The target was the phage gp6-like head-tail connector protein of Fructilactobacillus fructivorans.

Target sequence: MPELNDFKDTIKVLGNDEDSLLQGYLNVAEANVQNAVGSNVPGFFERDEIRDAYNICVYSLAGAFYTYRIALSDTPTYDVSFTYKSLIGFMRSKYDVLESEQNEDDDNG

Starting antibody Fv, numbered sequentially along each chain: VH: QVQLQESGAEVMKPGASVKISCKATGYSFLFDFYEWVKQRPGHGLEWIGEIDTLIGSTYYNEKFKGKATFTADTSSNTAYMQLSSLTSEDSAVYYCARDWPLSQYWGQGTTLTVSS VL: DIELTQSPATLSVTPGDSVSLSCRASQSVEYNIHWYQQKSHESPRLLIKYRKLRASGIPSRFSGSGSGTDFTLSINSVETEDFGMYFCQQWDGFVSTFGGGTKLEIK

This is the structural model for those sequences.
């Protein structure tokens, strides 16, 4: 699961002065990623095949928040958006299959 | 469930610009990808591009670079597409769509007519 | 960019017939093919997601199959409300593309 120290390593931030801010970005990023993928499959983001993609996705999005929090960057956001979108797409494809199987079992009784 | 309401039909002169809006209502997360799609009579669906309203990133089909510009106002849950330098080729129905990577939610379409 | 080629362009059938609509991708999209229906004067409607998963509320007469580059939408026993346009779509992480569509019309 996403952790502050791993996030700090990902974006190469040293020290603890910004810990509350960075934790806030992680919390918002988690909420956004989970909303984009879905919430009706219990334990989905803790699955072995999903967990690493989820963590990287959250760190990529939270890193974008950190980079652009004060002023717009002249640097294109292309690579961050591509990573974040690609991982949401991967997770969503797995999520939709599992959710469909769950619903079909209920419908078939 | 999300509902997408587009702005009303427009009749414009060549050379003008138009801004089409797409307002999301119902329960929805504020941040998503809005897809824009063009449909001319006798032509299929053409993907124009998208805006990621979380970080403001835009992606355009090369055919529409310089023609279309995307913006969004997250406080009103509304995405916008501006079309510039209108010609008769821009006469079409324009759709917005949401729930990436699929397009599950579609607006009702905005008919744009460009005539002299 | 990935091209999607749909065939046939027009398919004329009688209600009750079973039909198959083809979508071919210029390169592998694995199972990231989605199918939409569009009736006259309406917005597109998602039918099939990820090659084979029916969207909510879609009748069981609609099914999808295929993999890699060749995909099929099947309609078992066409009903009168099924006439209209059918589009396939893919997204490659950046760019979305649609097929040219197949018109399903009454014979």
């Amino acid at each position: 699961m996403p952790e502050l120290n791993d996030f700090k390593d990902t974006i190469k931030v040293l020290g603890n002065d910004e810990d509350s801010l960075l934790q806030g970005y992680l919390n918002v990023a988690e909420a956004n990623v989970q909303n984009a993928v879905g919430s009706n499959v219990p334990g989905f983001f803790e699955r072995d095949e999903i967990r690493d993609a989820y963590n990287i996705c959250v760190y990529s999005l939270a890193g974008a928040f950190y980079t652009y929090r004060i002023a717009l960057s002249d640097t294109p956001t292309y690579d961050v958006s591509f990573t974040y979108k690609s991982l949401i797409g991967f997770m969503r494809s797995k999520y939709d299959v599992l959710e469909s199987e769950q619903n079909e079992d209920d419908d078939n009784g | 469930q999300v509902q997408l309401q587009e702005s009303g039909a427009e009749v414009m002169k060549p050379g003008a610009s138009v801004k089409i809006s797409c307002k999301a209502t119902g329960y929805s997360f504020l941040f998503d990808f809005y897809e824009w799609v063009k449909q001319r009579p006798g032509h299929g669906l053409e993907w124009i591009g998208e805006i990621d309203t979380l970080i403001g990133s835009t992606y355009y089909n090369e055919k529409f670079k310089g023609k279309a510009t995307f913006t969004a106002d997250t406080s009103s849950n509304t995405a916008y597409m501006q079309l510039s330098s209108l010609t008769s080729e821009d006469s079409a129905v324009y759709y917005c769509a949401r729930d990436w990577p699929l397009s599950q939610y579609w607006g009702q379409g905005t008919t744009l007519t460009v005539s002299s | 960019d990935i091209e999607l080629t749909q065939s046939p362009a027009t398919l004329s059938v009688t209600p009750g017939d079973s039909v198959s609509l083809s979508c071919r991708a210029s390169q592998s999209v694995e199972y990231n093919i989605h199918w939409y229906q569009q009736k006259s004067h309406e917005s597109p409607r998602l039918l099939i997601k990820y090659r084979k998963l029916r969207a909510s509320g879609i009748p069981s007469r609609f099914s999808g199959s295929g993999s890699g580059t060749d995909f099929t939408l099947s309609i078992n026993s066409v009903e009168t409300e099924d006439f209209g346009m059918y589009f396939c779509q893919q997204w490659d992480g950046f760019v979305s593309t649609f097929g040219g569509g197949t018109k399903l019309e009454i014979k």

All structures and binding changes described here were predicted by computation, and none was measured in the laboratory.

With light-chain F94L in CDR-L3, the first trial, the target was predicted to be engaged about as well as by the parent sequence. Leucine kept the phenylalanine's contact with target F82 and added a backbone hydrogen bond to target K85, while light-chain W91 reached target G89. An aromatic ring therefore seemed dispensable here, but the mutation was not retained.

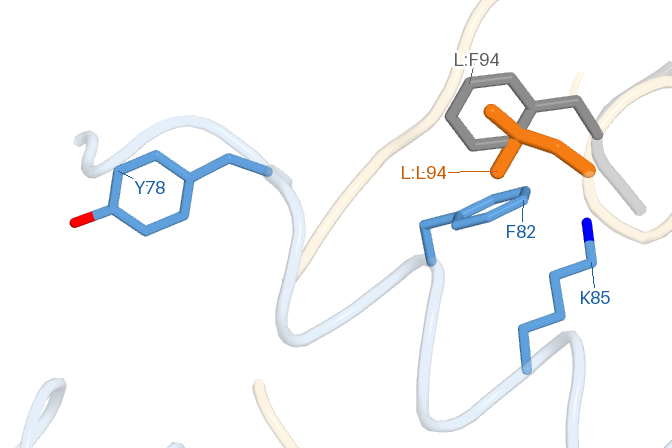
Light-chain F94L beside target Y78, F82 and K85, with the old side chain in gray, the new one in orange and target residues in blue. Only one of the repeated predictions is pictured each time, with dashes for its possible hydrogen bonds; the text follows the consensus of the predictions, so the two can differ.

When the binder took on heavy-chain F33A in CDR-H1 and S57D in CDR-H2, its predicted engagement was severely impaired. F33 had rested against target Y84 and K85, and S57 had hydrogen-bonded to target S81. The variant could not be placed reliably on the target. Alanine removed a broad nonpolar surface and aspartate introduced a charge, but their effects could not be separated. Both were discarded.

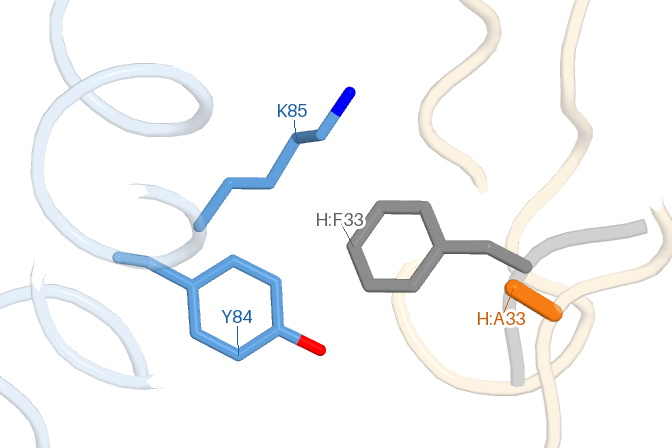
Heavy-chain F33A, overlaid on the parent's pose, with target Y84 and K85.

With heavy-chain S57K alone, the variant ranked below the parent sequence in predicted binding and was dropped. The serine's hydrogen bond to target S81 gave way to an uncertain binding arrangement. Taken with the preceding trial, this suggested that a small neutral hydroxyl suited the site better than a larger, charged group.

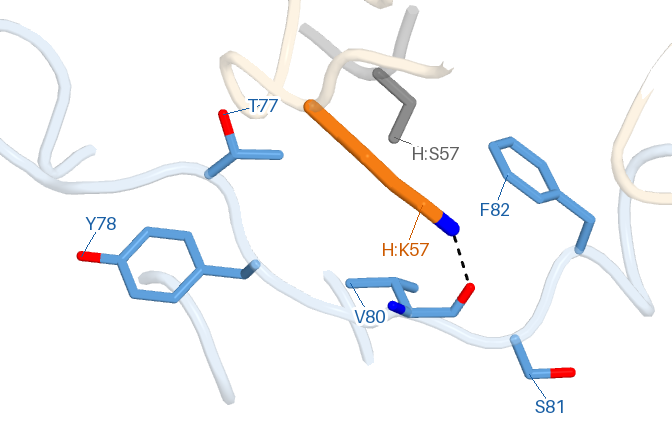
Heavy-chain S57K with target T77, Y78, V80, S81 and F82.

Bearing heavy-chain D52E in CDR-H2, the binder was predicted to bind more strongly. The aspartate had only grazed target S81 and Y84, and the longer glutamate lay near target D79, a pairing of like charges that did not explain the gain. The benefit may have come from adjustments nearby: heavy-chain F31, F33 and L54 gained contacts with target V80, S81 and A64, respectively. Heavy-chain L54 also left target L61, and light-chain W91 left target K85. This variant became the parent sequence.

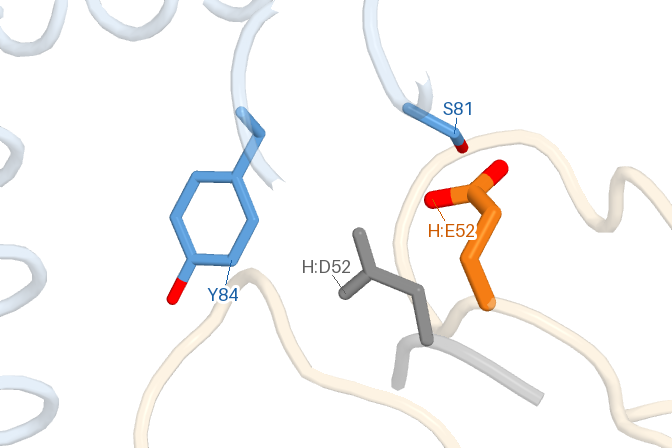
Heavy-chain D52E with target S81 and Y84.

The next trial, heavy-chain P101F in CDR-H3, was computed to be strongly destabilizing for binding. Proline had lain against target R92, whereas the phenylalanine variant had no dependable placement. Proline is compact and restricts the backbone, so the replacement may have both crowded the interface and loosened the loop. It was not kept.

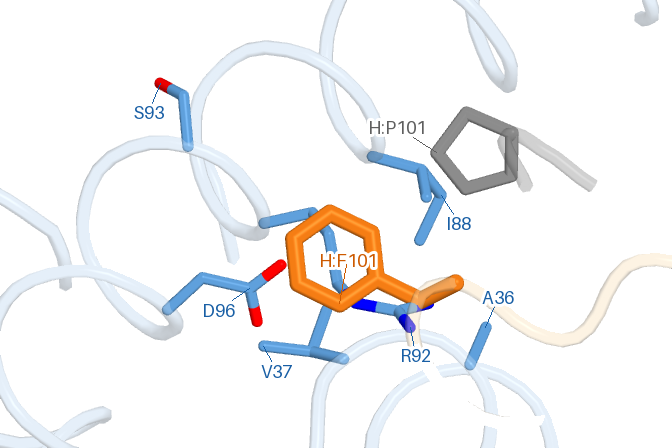
Heavy-chain P101F, overlaid on the parent's pose, with target A36, V37, I88, R92, S93 and D96.

With heavy-chain L54R in CDR-H2, modelled engagement was far poorer than that of the parent sequence. Leucine had nestled against target A64, F65 and Y68, a largely nonpolar patch with no acidic partner for arginine. No trustworthy complex emerged, plausibly because burying a charge there was costly, and leucine stayed.

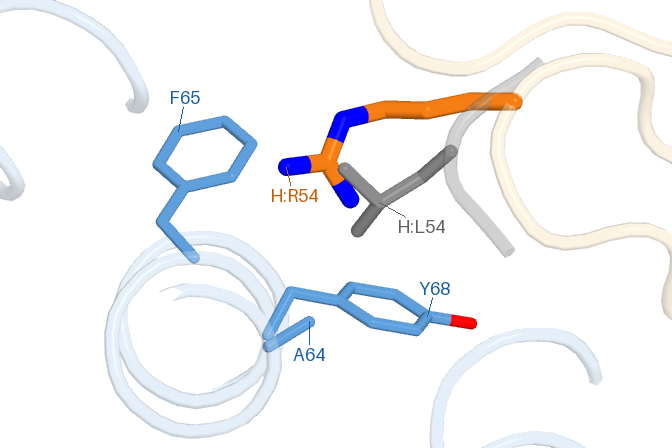
Heavy-chain L54R with target A64, F65 and Y68.

Once the binder acquired heavy-chain P101D, its expected engagement was greatly weakened. Aspartate might in principle have paired with target R92, the proline's neighbor, but the binder's position was left unresolved. Since an aromatic and an acidic replacement had both fared badly, the shape and rigidity of proline probably mattered more than charge complementarity. The parent sequence was unchanged.

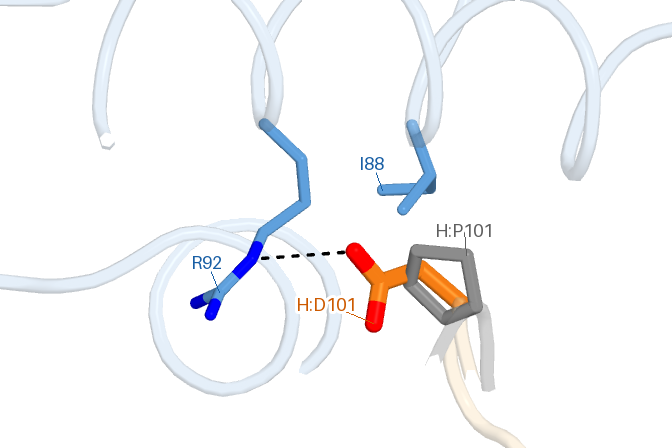
Heavy-chain P101D with target I88 and R92.

With heavy-chain L102F in CDR-H3 and light-chain F94Y, the binder ranked beneath the parent sequence in predicted affinity. Heavy-chain position 102 went from brushing target R92 and D96 to packing against R92. Light-chain Y94 kept target F82 and hydrogen-bonded to target D79, but gave up the phenylalanine's contacts with target S81 and K85. Meanwhile, heavy-chain I55 and S57 lost their hold on D79, so the new hydrogen bond may merely have displaced existing interactions. Neither mutation could be blamed alone, and neither was kept.

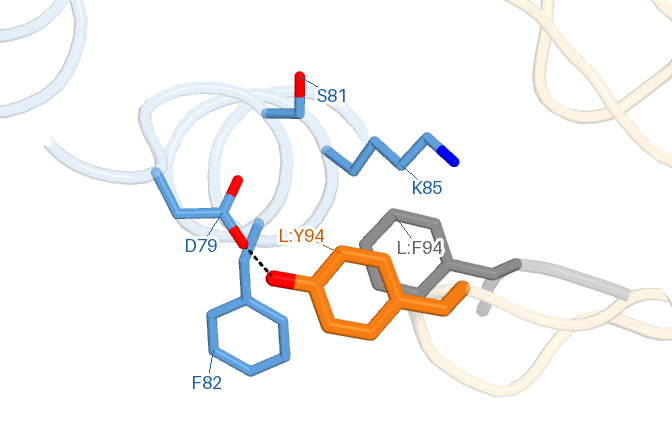
Light-chain F94Y with target D79, S81, F82 and K85.

Carrying heavy-chain Y27T in CDR-H1 and L102D, the binder was expected to bind much less strongly. Both original residues had been peripheral, Y27 near target N35 and L102 near target R92 and D96. Threonine made no lasting contact, and aspartate only skimmed R92. The binder shifted, and heavy-chain I55 lost target T77 and D79. Such slight local changes did not account for so large a loss, though repulsion from target D96 or altered loop support may have contributed. The pair was rejected.

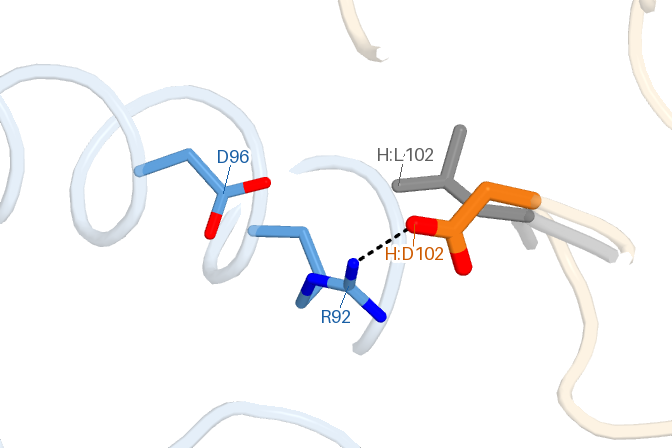
Heavy-chain L102D with target R92 and D96.

For heavy-chain I55T in CDR-H2, the computed verdict was a large destabilization of the complex. Isoleucine had packed against target Y68, T77 and D79, while the threonine variant found no convincing fit. Threonine keeps the branched shape but is smaller and more polar, which implied that nonpolar bulk was needed here. It was not carried forward.

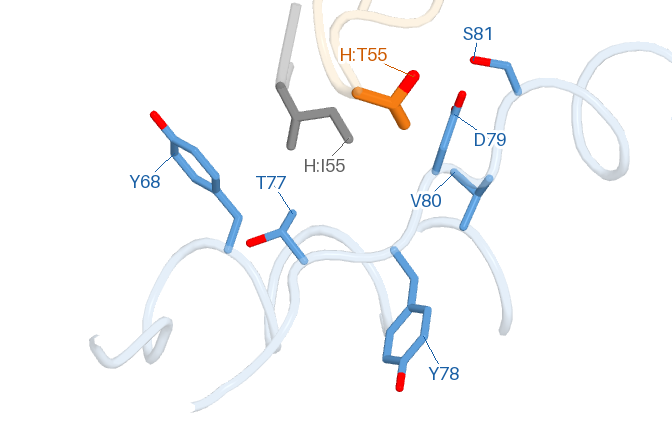
Heavy-chain I55T, overlaid on the parent's pose, with target Y68, T77, Y78, D79, V80 and S81.

With heavy-chain F29N in CDR-H1 and L102P in place, the target was engaged in the model about as well as before. F29 had covered target A31, N32 and N35. Asparagine still touched N32 and formed hydrogen bonds to its backbone and to N35, as befits an amide among amides. Proline made no persistent contact. Light-chain W91 regained target K85, but heavy-chain L54 and I55 lost target A64 and D79, respectively. Gains and losses may have cancelled, and the parent sequence stood.

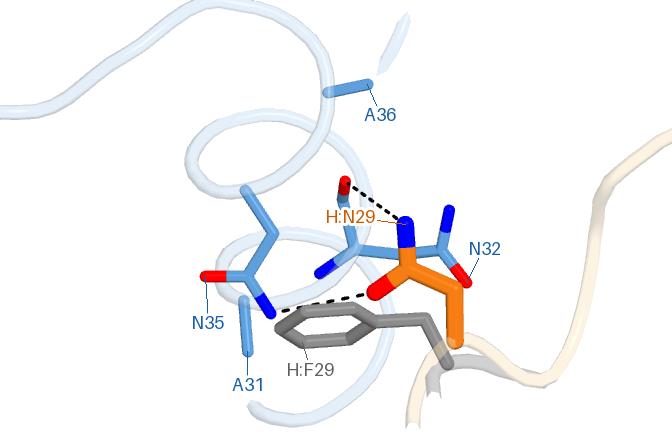
Heavy-chain F29N with target A31, N32, N35 and A36.

When the binder took on heavy-chain F29N together with I55F, its predicted engagement was enhanced. N29 again hydrogen-bonded to target N35 and the backbone of target N32, now packing against both. F55 exchanged the isoleucine's contacts with target T77 and D79 for target A64 and F65, while keeping Y68. Heavy-chain L54 gave up target A64 and Y68, and heavy-chain E52 no longer lay close to target D79. An aromatic ring on this nonpolar patch fitted the need for bulk inferred from I55T, although neither mutation was tested alone. Both entered the parent sequence.

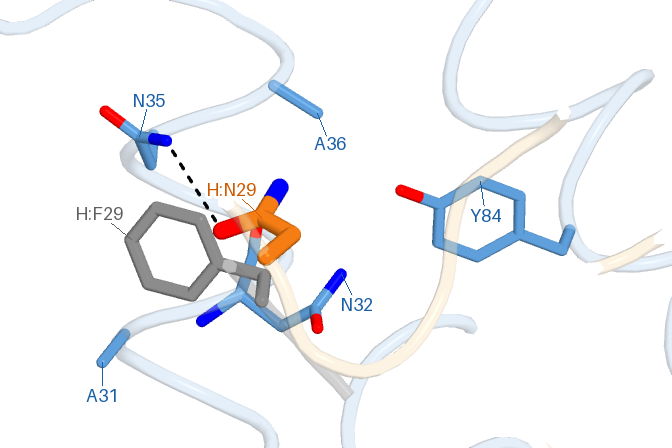
Heavy-chain F29N with target A31, N32, N35, A36 and Y84.

With heavy-chain L54Y and P101F, the variant was placed below the new parent sequence as a predicted binder. Tyrosine preserved the leucine's contact with target F65, but F101 lay against target G89 instead of R92, and the binder moved. Heavy-chain W100 traded target K85 for R92, and heavy-chain Y27 reached target A36. Packing was lost between heavy-chain N29 and target N35, and between light-chain K49 and target D96. The result agreed with the earlier preference for proline, but left the tyrosine's own effect unknown. Both were set aside.

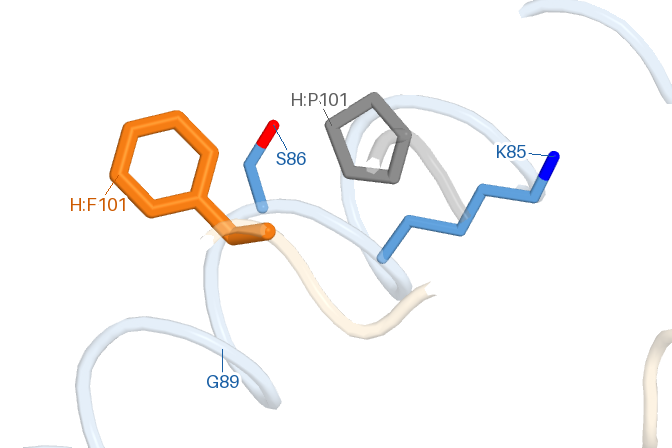
Heavy-chain P101F with target K85, S86 and G89, the parent binder overlaid on the new pose.

Bearing heavy-chain E50F in CDR-H2 and light-chain F94I, the binder was modelled as binding more tightly. E50 had formed a salt bridge with target K85. Phenylalanine instead packed against target S81 and K85, and heavy-chain E35 took over the salt bridge. Light-chain I94 retained target F82 and K85 but released S81, while heavy-chain P101 and light-chain W91 both gained target G89. The lysine thus kept a charge partner and acquired an aromatic neighbor suited to its long hydrocarbon stem. This may have explained the gain, though the credit belonged to the pair, and both joined the parent sequence.

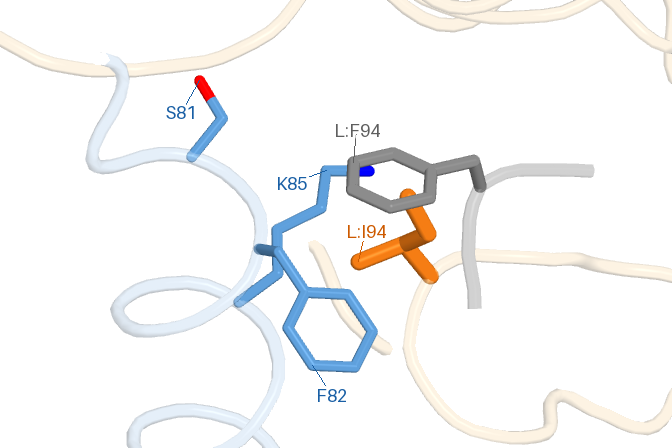
Light-chain F94I with target S81, F82 and K85.

Heavy-chain G56R, in CDR-H2, was judged neutral for predicted binding. Neither glycine nor arginine made sustained contact with the target, although heavy-chain S57 gained a hydrogen bond to target S81. The position probably lay outside the interface, and the mutation was not adopted.

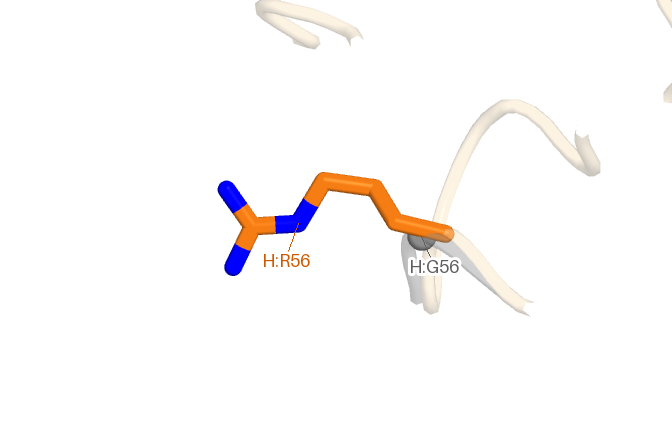
Heavy-chain G56R, with no target residue near enough to be drawn.

The best design overall combined heavy-chain F29N, E50F, D52E and I55F with light-chain F94I. Its predicted binding far exceeded that of the starting design, and its interface was modelled with confidence.

Final sequence: VH: QVQLQESGAEVMKPGASVKISCKATGYSNLFDFYEWVKQRPGHGLEWIGFIETLFGSTYYNEKFKGKATFTADTSSNTAYMQLSSLTSEDSAVYYCARDWPLSQYWGQGTTLTVSS VL: DIELTQSPATLSVTPGDSVSLSCRASQSVEYNIHWYQQKSHESPRLLIKYRKLRASGIPSRFSGSGSGTDFTLSINSVETEDFGMYFCQQWDGIVSTFGGGTKLEIK

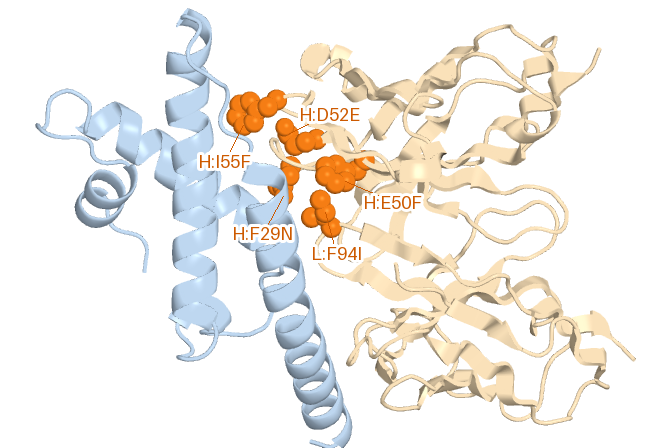
The final complex, with the target in pale blue, the binder in pale orange and the side chains that differ from the start as orange spheres.

The predictions favored nonpolar packing on two mainly helical patches of this target. Heavy-chain L54 and F55 covered target A64, F65 and Y68. Heavy-chain F31, F33, F50 and W100, with light-chain I94, covered the stretch from target V80 to K85, where light-chain position 94 could be aliphatic or phenylalanine. Heavy-chain P101 and light-chain Y31, Y50, L53 and W91 continued the contact from target G89 to V97.

Polar groups were favored where they had specific partners. Heavy-chain E35 and D99 and light-chain K49 formed salt bridges with target K85, R92 and D96, respectively. Heavy-chain N29 hydrogen-bonded to target N32 and N35, and the small hydroxyl of heavy-chain S57 to target D79. Glutamate was preferred to aspartate at heavy-chain position 52, for reasons that remained unclear.

In the heavy chain, the predictions argued against replacing P101, putting a positive charge at position 54, making position 55 smaller and more polar, or placing a charge at position 57. The evidence against F33A, L54Y, Y27T, L102D and L102F, and against light-chain F94Y, was less direct, because each appeared only alongside another mutation.